The target was a Selenomonadaceae transcriptional regulator containing an XRE-family HTH domain.

Target sequence: MFGERLRNLREHQEMSQGEAAQKLGITQNTYSRYERGIREPDYETLKKIANFYDVSIDYLLGNDDPSIEEDLTDLENILMNGRYTIYAHFPTDDERETLRDFLRVLYRRK

Starting minibinder sequence: PSREERIRNTERIIELIEEELEELKREYRRLRREGASEKEIEKVARKIFLGYGLLGFVKNMLEELKQ

The two are predicted to dock like this:
Amino acid sequence: MFGERLRNLREHQEMSQGEAAQKLGITQNTYSRYERGIREPDYETLKKIANFYDVSIDYLLGNDDPSIEEDLTDLENILMNGRYTIYAHFPTDDERETLRDFLRVLYRRK
Amino acid sequence: PSREERIRNTERIIELIEEELEELKREYRRLRREGASEKEIEKVARKIFLGYGLLGFVKNMLEELKQ
């Protein structure tokens, strides 16, 4: 969980493990071990990582970020009330409800 | 949320959609194997179909955020 989230954050910024480690002031081997889940950072290092990637410590630890719930709510609102196409047509009310219900299952998985 | 946070959240949402689609496909195969009613199978098939539509929609949102 932590290691996978760490890898996703690094890859989003298109950095190598070496580049991320250098910017964090740690060795590449240590950074690689964090991504692989072999080693857990201490709290001070966790704070450095969170600050560097501009995320919460809760996000890094697998407690979903409150902002993702805001984005899920915004997406739900778009799906129910917005103007968009799906499979080259405007969604019916029944399709919108099905999409909303699909999205609401995701709230449980987070 | 910042643009960077929206990008990360959208990537996570895509992962969640992909996980749910895999679970629904397993359910579809199970229902077919067990000889469930056509109505029950169709309901799951519709969820899968629309779920892939949602996946495409959210992937387009991600691409727009990255521009």
């Amino acid at each position: 969980m932590f290691g996978e989230r760490l890898r996703n954050l690094r890859e989003h910024q298109e950095m190598s493990q070496g580049e991320a480690a250098q910017k964090l002031g740690i060795t590449q081997n240590t950074y690689s071990r964090y991504e692989r889940g072999i080693r857990e950072p201490d709290y001070e290092t966790l704070k450095k990582i969170a600050n560097f990637y501009d995320v919460s410590i809760d996000y890094l630890l697998g407690n979903d970020d409150p902002s993702i719930e805001e984005d899920l709510t915004d997406l739900e609102n778009i799906l129910m009330n917005g103007r968009y196409t799906i499979y080259a047509h405007f969604p019916t009310d029944d399709e919108r409800e099905t999409l909303r219900d699909f999205l609401r299952v995701l709230y449980r998985r987070k | 949320p910042s643009r960077e946070e929206r990008i990360r959240n959208t990537e996570r949402i895509i992962e969640l959609i992909e996980e749910e689609l895999e679970e629904l496909k397993r359910e579809y195969r199970r229902l077919r194997r067990e000889g469930a009613s056509e109505k029950e199978i169709e309901k799951v098939a519709r969820k899968i179909f629309l779920g892939y539509g949602l996946l495409g929609f959210v992937k387009n949102m991600l691409e727009e955020l990255k521009q």

All structures and all changes in binding described here came from computation, and none was measured.

The first variant applied P1N+I13R+G53Y to the starting binder, in which P1 had rested on target S67, I13 in helix 1 had packed against target L72, and the backbone of G53 in helix 2 had hydrogen-bonded to target Y87. Predicted affinity decreased sharply, and the start remained the working design. No reliable bound structure was obtained. A charge beside a leucine or a large ring in place of a closely approaching glycine could each have disrupted the fit, but their effects were not separated.

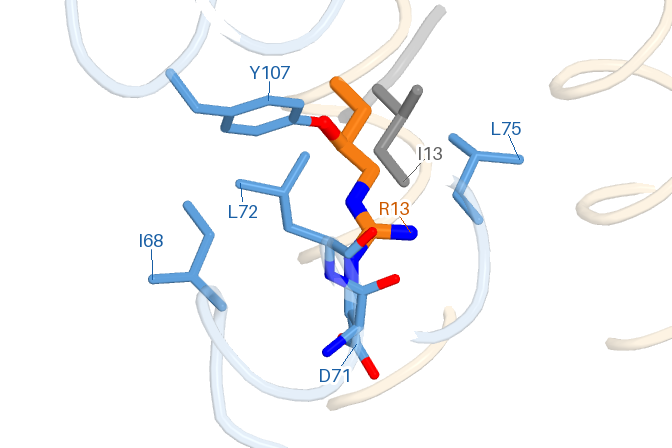
I13R with target I68, D71, L72, L75 and Y107, showing the old side chain in gray, the new one in orange and target residues in blue. Throughout, dashed lines are the polar contacts of just the one model drawn; the description keeps to bonds found in a majority of the models.

E5Y+I7A+F57P changed both helices. Binder E5 had sat near the like charge of target D65, I7 had made no steady contact, and F57 had covered target L75, I78, L79 and Y84. The combination was predicted to be deleterious and was dropped. Y5 hydrogen-bonded to target R5 and lay against target R5, Y59 and D65, whereas P57 only grazed target T85. Binder L54 and M61 picked up hydrophobic contacts, but losing the phenyl ring probably outweighed these gains.

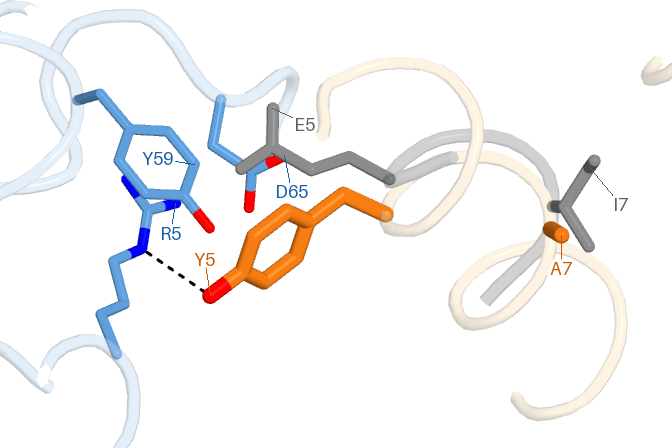
E5Y+I7A near target R5, Y59 and D65, with the old binder laid onto the new pose.

E15Y replaced a helix 1 glutamate that had no steady contact with the target. The mutation was predicted to be neutral and was not kept. The tyrosine found no lasting partner either, which suggested that an aromatic ring added little outside the interface.

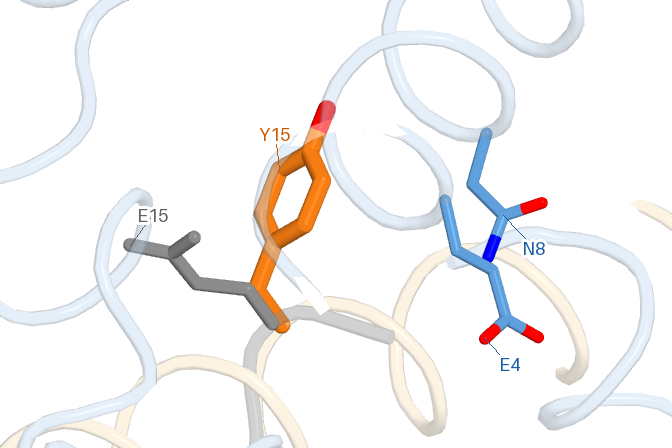
E15Y with target E4 and N8.

M61L altered a residue near the end of helix 2 that had packed against target L75. Predicted affinity was essentially unchanged, and the working design retained methionine. The shorter, branched leucine only brushed target L75, so close packing at this spot appeared to contribute little.

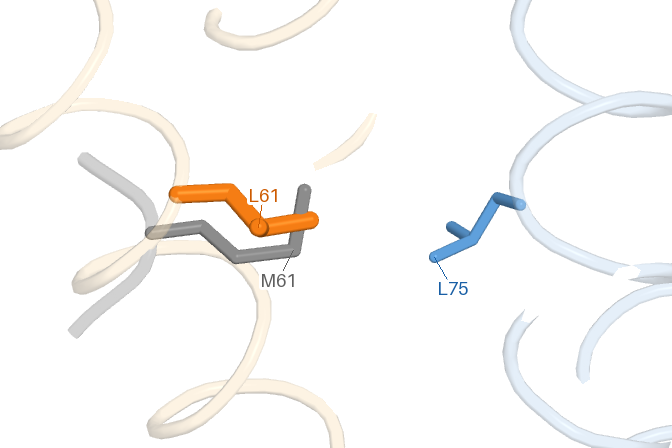
M61L beside target L75.

F49Y added a hydroxyl to a helix 2 residue that had both packed against target Y87 and hydrogen-bonded to it through the backbone. Predicted affinity increased, and this variant became the working design. Y49 made the same two interactions, so the contacts did not explain the gain. The hydroxyl may have suited a partly exposed ring while leaving the aromatic packing intact.

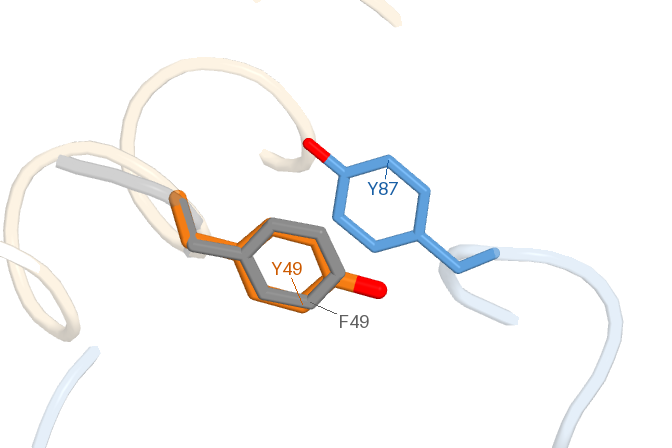
F49Y beside target Y87.

Y49L then put an aliphatic side chain in place of the ring lying against target Y87. The mutation was predicted to be strongly deleterious, and Y49 stayed. The binder could no longer be placed on the target with confidence. Because leucine is also hydrophobic, this single change suggested that target Y87 needed the broad, flat face of a ring as its partner.

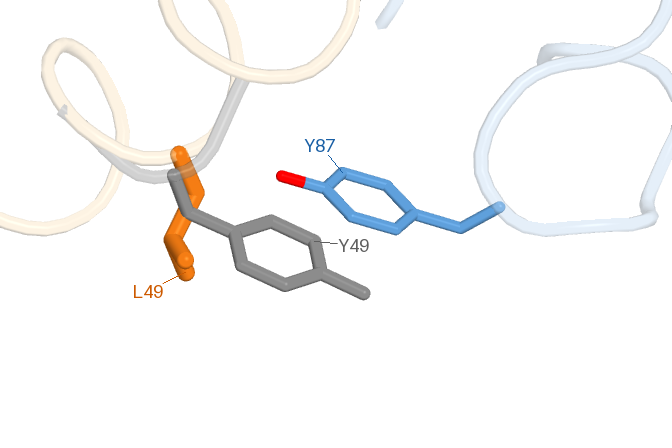
Y49L beside target Y87, with the variant laid onto the earlier design's pose.

In P1S+K47M+F57I, the old binder residues P1 and K47 had made only glancing contacts, the first with target E70 and D71 and the second with target F102. F57 had lain across target L75, I78, L79 and Y84. The variant was predicted to be beneficial, and all three mutations entered the working design. S1 stayed at the fringe of target D71, M47 packed against target F102, I57 met target Y84 and I86, and M61 reached target I78. Exchanging a charge for a nonpolar chain beside target F102 plausibly helped, and isoleucine preserved hydrophobic packing that proline had not, although no single mutation could be credited.

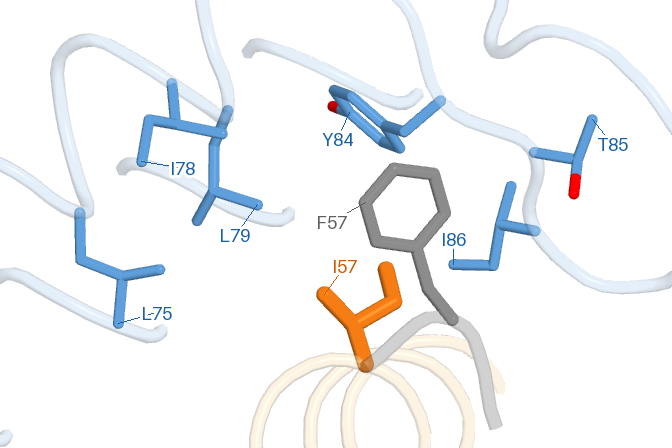
F57I among target L75, I78, L79, Y84, T85 and I86.

L50A shortened a helix 2 leucine that had been seated against target E95 and T98. Predicted affinity decreased, so the leucine was retained. A50 touched only target T98, and the contacts of binder I57 with target I86 and binder M61 with target I78 disappeared. The methyl group probably left a gap and loosened the fit farther along the helix.

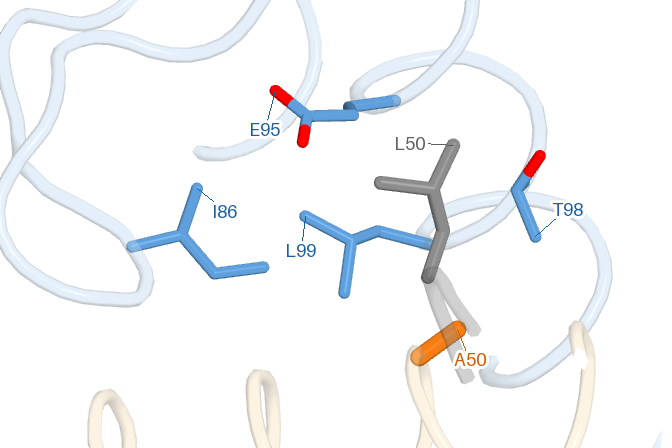
L50A with target I86, E95, T98 and L99.

R3K+E23Q+Y49L+G53V involved one binder residue without a steady contact, R3, and three at the interface. E23 had formed a salt bridge with target R109, while Y49 and G53 had both made backbone hydrogen bonds to target Y87, with Y49 also packing against it. A large decrease in predicted affinity followed, and the variant was discarded. No dependable pose emerged. Y49L had been enough to do this alone, so any additional cost of neutralizing E23 or crowding position 53 remained unknown.

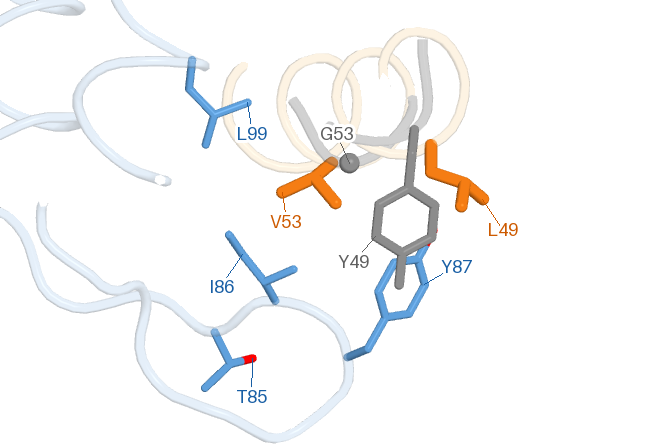
G53V+Y49L with target T85, I86, Y87 and L99.

S2P+R3E+L50F+V58A paired two mutations at N-terminal positions lacking steady contacts with two in helix 2, where L50 had met target E95 and T98 and V58 had met target L75. Together they were predicted to be highly deleterious, and none was kept. The modelled complex was too uncertain to assign contacts. Phenylalanine may have been too bulky at position 50, or alanine too small at position 58, but the variant did not isolate either.

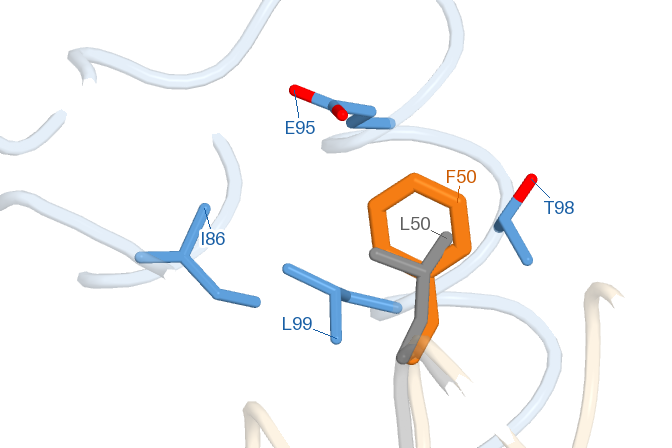
L50F with target I86, E95, T98 and L99, the variant laid onto the earlier design's pose.

N9G removed a helix 1 side chain that had hydrogen-bonded to target D71 and the backbone of target S67, and had packed against target I68 and D71. Predicted affinity stayed about the same, and the working design kept N9. G9 scarcely reached target I68 and D71, while binder I13 gained a contact with the latter. The hydrogen bonds may have offered little net benefit, as is common when water can satisfy the same groups.

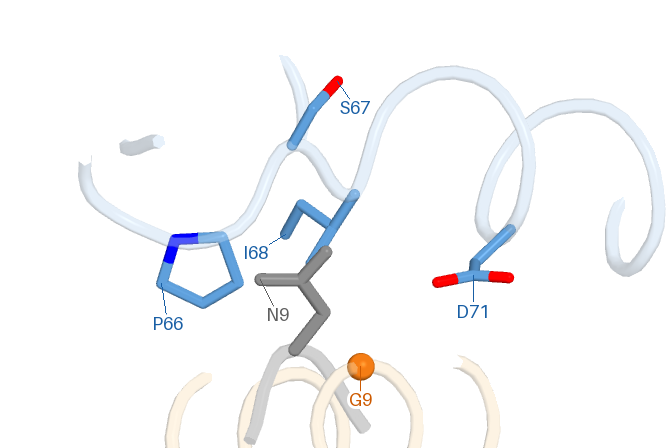
N9G with target P66, S67, I68 and D71.

E4D+Y49Q+V58M changed binder E4, which had no steady partner, Y49, which had engaged target Y87, and V58, which had rested on target L75. Predicted affinity decreased greatly, leaving the working design as it was. Q49 and M58 kept their predecessors' contacts, but I57 lost target I86 and M61 lost target I78. Binder E5 came near the like-charged target D65, and R46 gained a salt bridge to target E95. These shifts did not clearly account for so large a loss, although it was consistent with a need for a ring at position 49.

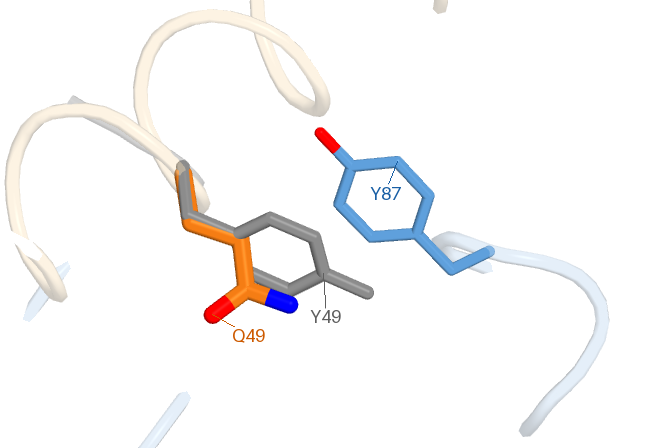
Y49Q beside target Y87.

E20D removed one methylene from a helix 1 glutamate that had lain along target F102, V105 and L106 and formed a salt bridge with target R109. The mutation was predicted to be deleterious and was set aside. D20 kept the salt bridge and packed against target F102, L106 and R109, but no longer reached target V105. Elsewhere, binder R12 paired with target D64, E5 approached target D65, and M61 lost target I78. Since the charge was conserved, reach across the hydrophobic patch seemed to be what mattered.

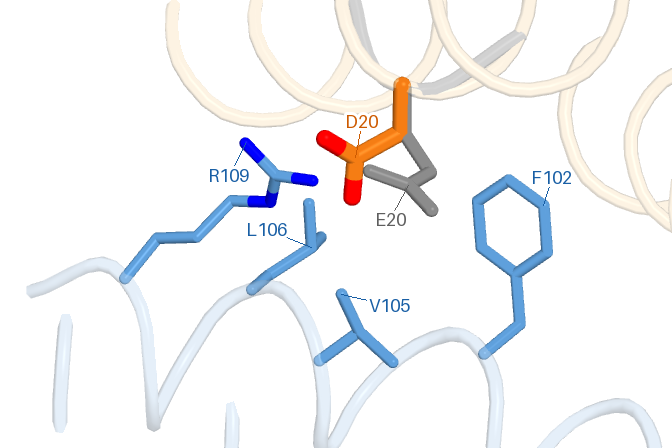
E20D with target F102, V105, L106 and R109, the old binder laid onto the new pose.

E5Q+E20Y+S37P+G56P replaced the same glutamate on that patch, along with binder E5, which had lightly touched target D71. Neither S37 in the loop nor G56 in helix 2 had made a steady contact. Predicted affinity increased, and the four mutations were carried into the working design. Y20 covered target F102, V105 and L106, although salt bridges to target R109 were lost from both this position and binder E19. Q5 packed against target D65 and P66, binder R6 and N9 also engaged target P66, and I13 reached target D71. A ring on the hydrophobic patch and a neutral amide beside the aspartate were plausible contributors, but their effects could not be separated from those of the prolines.

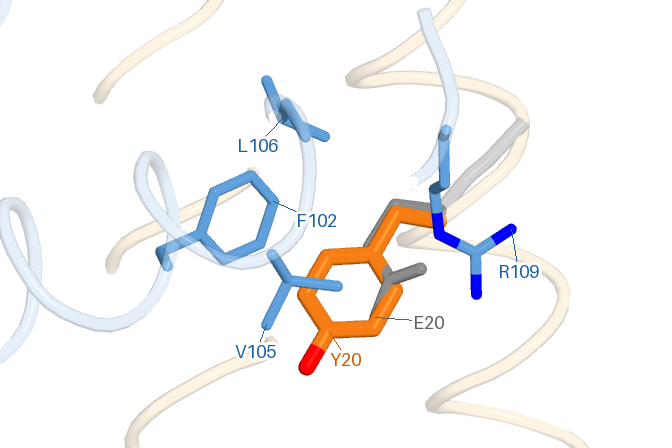
E20Y with target F102, V105, L106 and R109.

I17R introduced a charge at a helix 1 position that had packed against target F102. It was predicted to be deleterious, and isoleucine was retained. R17 still touched target F102 and I57 gained target L79, but L16 lost target K110 and V58 lost target L75. The guanidinium group was probably costly to accommodate in these nonpolar surroundings and may have shifted the binder.

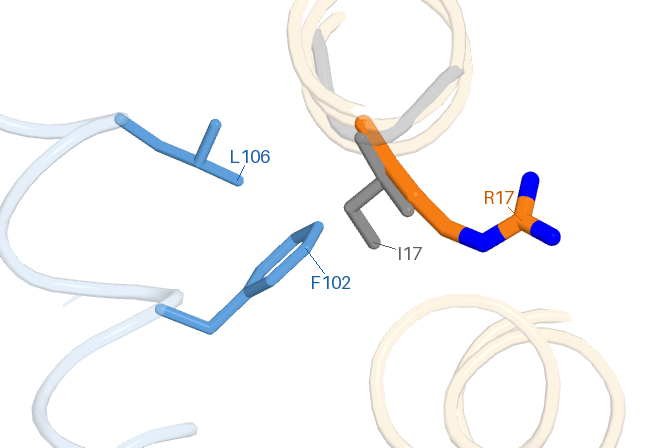
I17R with target F102 and L106.

I13L+Y20Q+E23D+Y49W altered four contacting residues. I13 had touched target I68, D71 and L72, Y20 had covered the patch around target F102, E23 had paired with target R109, and Y49 had engaged target Y87. Predicted affinity decreased, and the variant was not adopted. L13 retained only target L72, whereas the other three kept their partners and Q20 added a hydrogen bond to the backbone of target F102. Binder N9, L16 and V58 lost contacts with target S67, K110 and L75, respectively. Poorer nonpolar coverage at positions 13 and 20 was one possible cause, and the larger ring at 49 another.

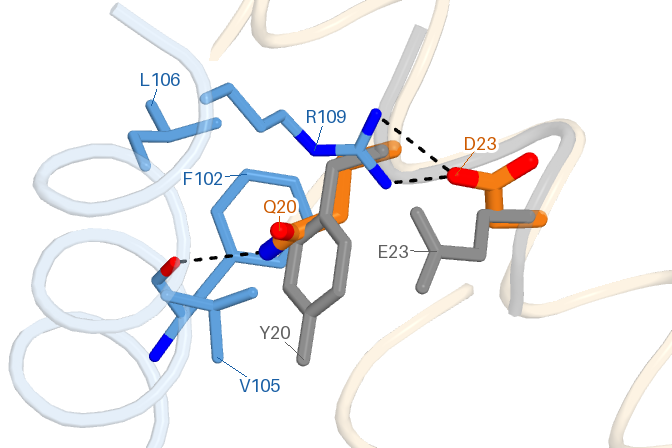
Y20Q+E23D with target F102, V105, L106 and R109.

Y20Q+L50I+Y52K+M61I combined the same replacement of the ring over target F102, V105 and L106 with three helix 2 mutations. L50 had packed against target E95, T98 and L99, Y52 had grazed target Y87, and M61 had rested on target L75. The set was predicted to be deleterious and was dropped. I50 additionally reached target I86 and F102, but Q20 lost target V105 and M47 lost target T98, while K52 and I61 made only faint contacts. Both variants containing Y20Q had fared worse, which pointed to the value of the tyrosine without isolating it.

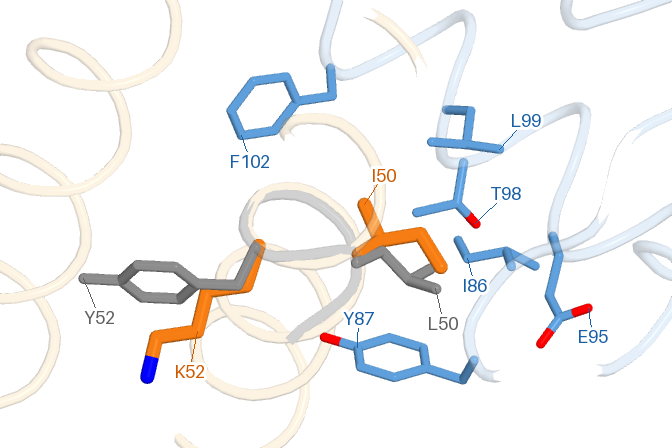
L50I+Y52K with target I86, Y87, E95, T98, L99 and F102, the old binder laid onto the new pose.

The best design overall carried P1S+E5Q+E20Y+S37P+K47M+F49Y+G56P+F57I. Its predicted affinity was far higher than that of the start, and its interface was modelled with confidence.

Final sequence: SSREQRIRNTERIIELIEEYLEELKREYRRLRREGAPEKEIEKVARMIYLGYGLLPIVKNMLEELKQ

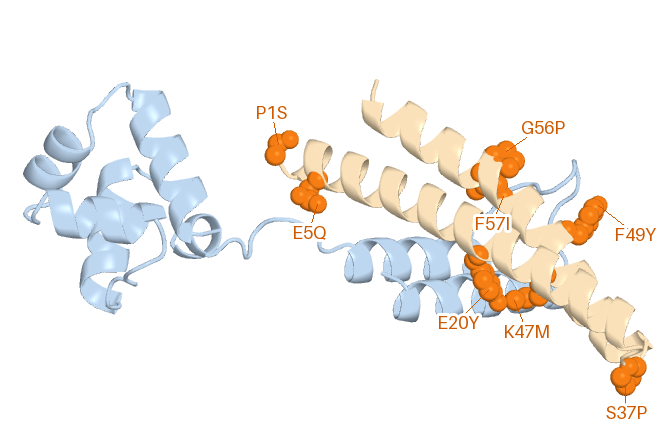
The whole final complex, with the target in pale blue, the binder in pale orange and side chains that differ from the start as orange spheres.

The predictions favored a binder that engaged target Y87 with a ring and covered the hydrophobic surface around target F102. The clearest preferences, from single mutations, were tyrosine at binder position 49, leucine over alanine at 50, and isoleucine over arginine at 17. Combined mutations also supported tyrosine at 20, methionine at 47, isoleucine at 57 against target Y84, and neutral glutamine at 5 beside target D65. Binder I13, L16, L21, L24, L54 and V58 supplied further nonpolar packing, G53 offered its backbone to target Y87, and E23 paired with target R109, although none of these was tested alone. The changes tried singly at binder positions 9, 15 and 61 made little difference.

The predictions argued against removing the ring at binder position 49, shortening the side chain at 20 or 50, and placing arginine at 17. Less certainly, because these came only in combination, they disfavored arginine at 13, phenylalanine at 50, bulk at 53 and proline at 57. Overall, they favored well-fitted nonpolar and aromatic side chains over additional hydrogen bonds or salt bridges.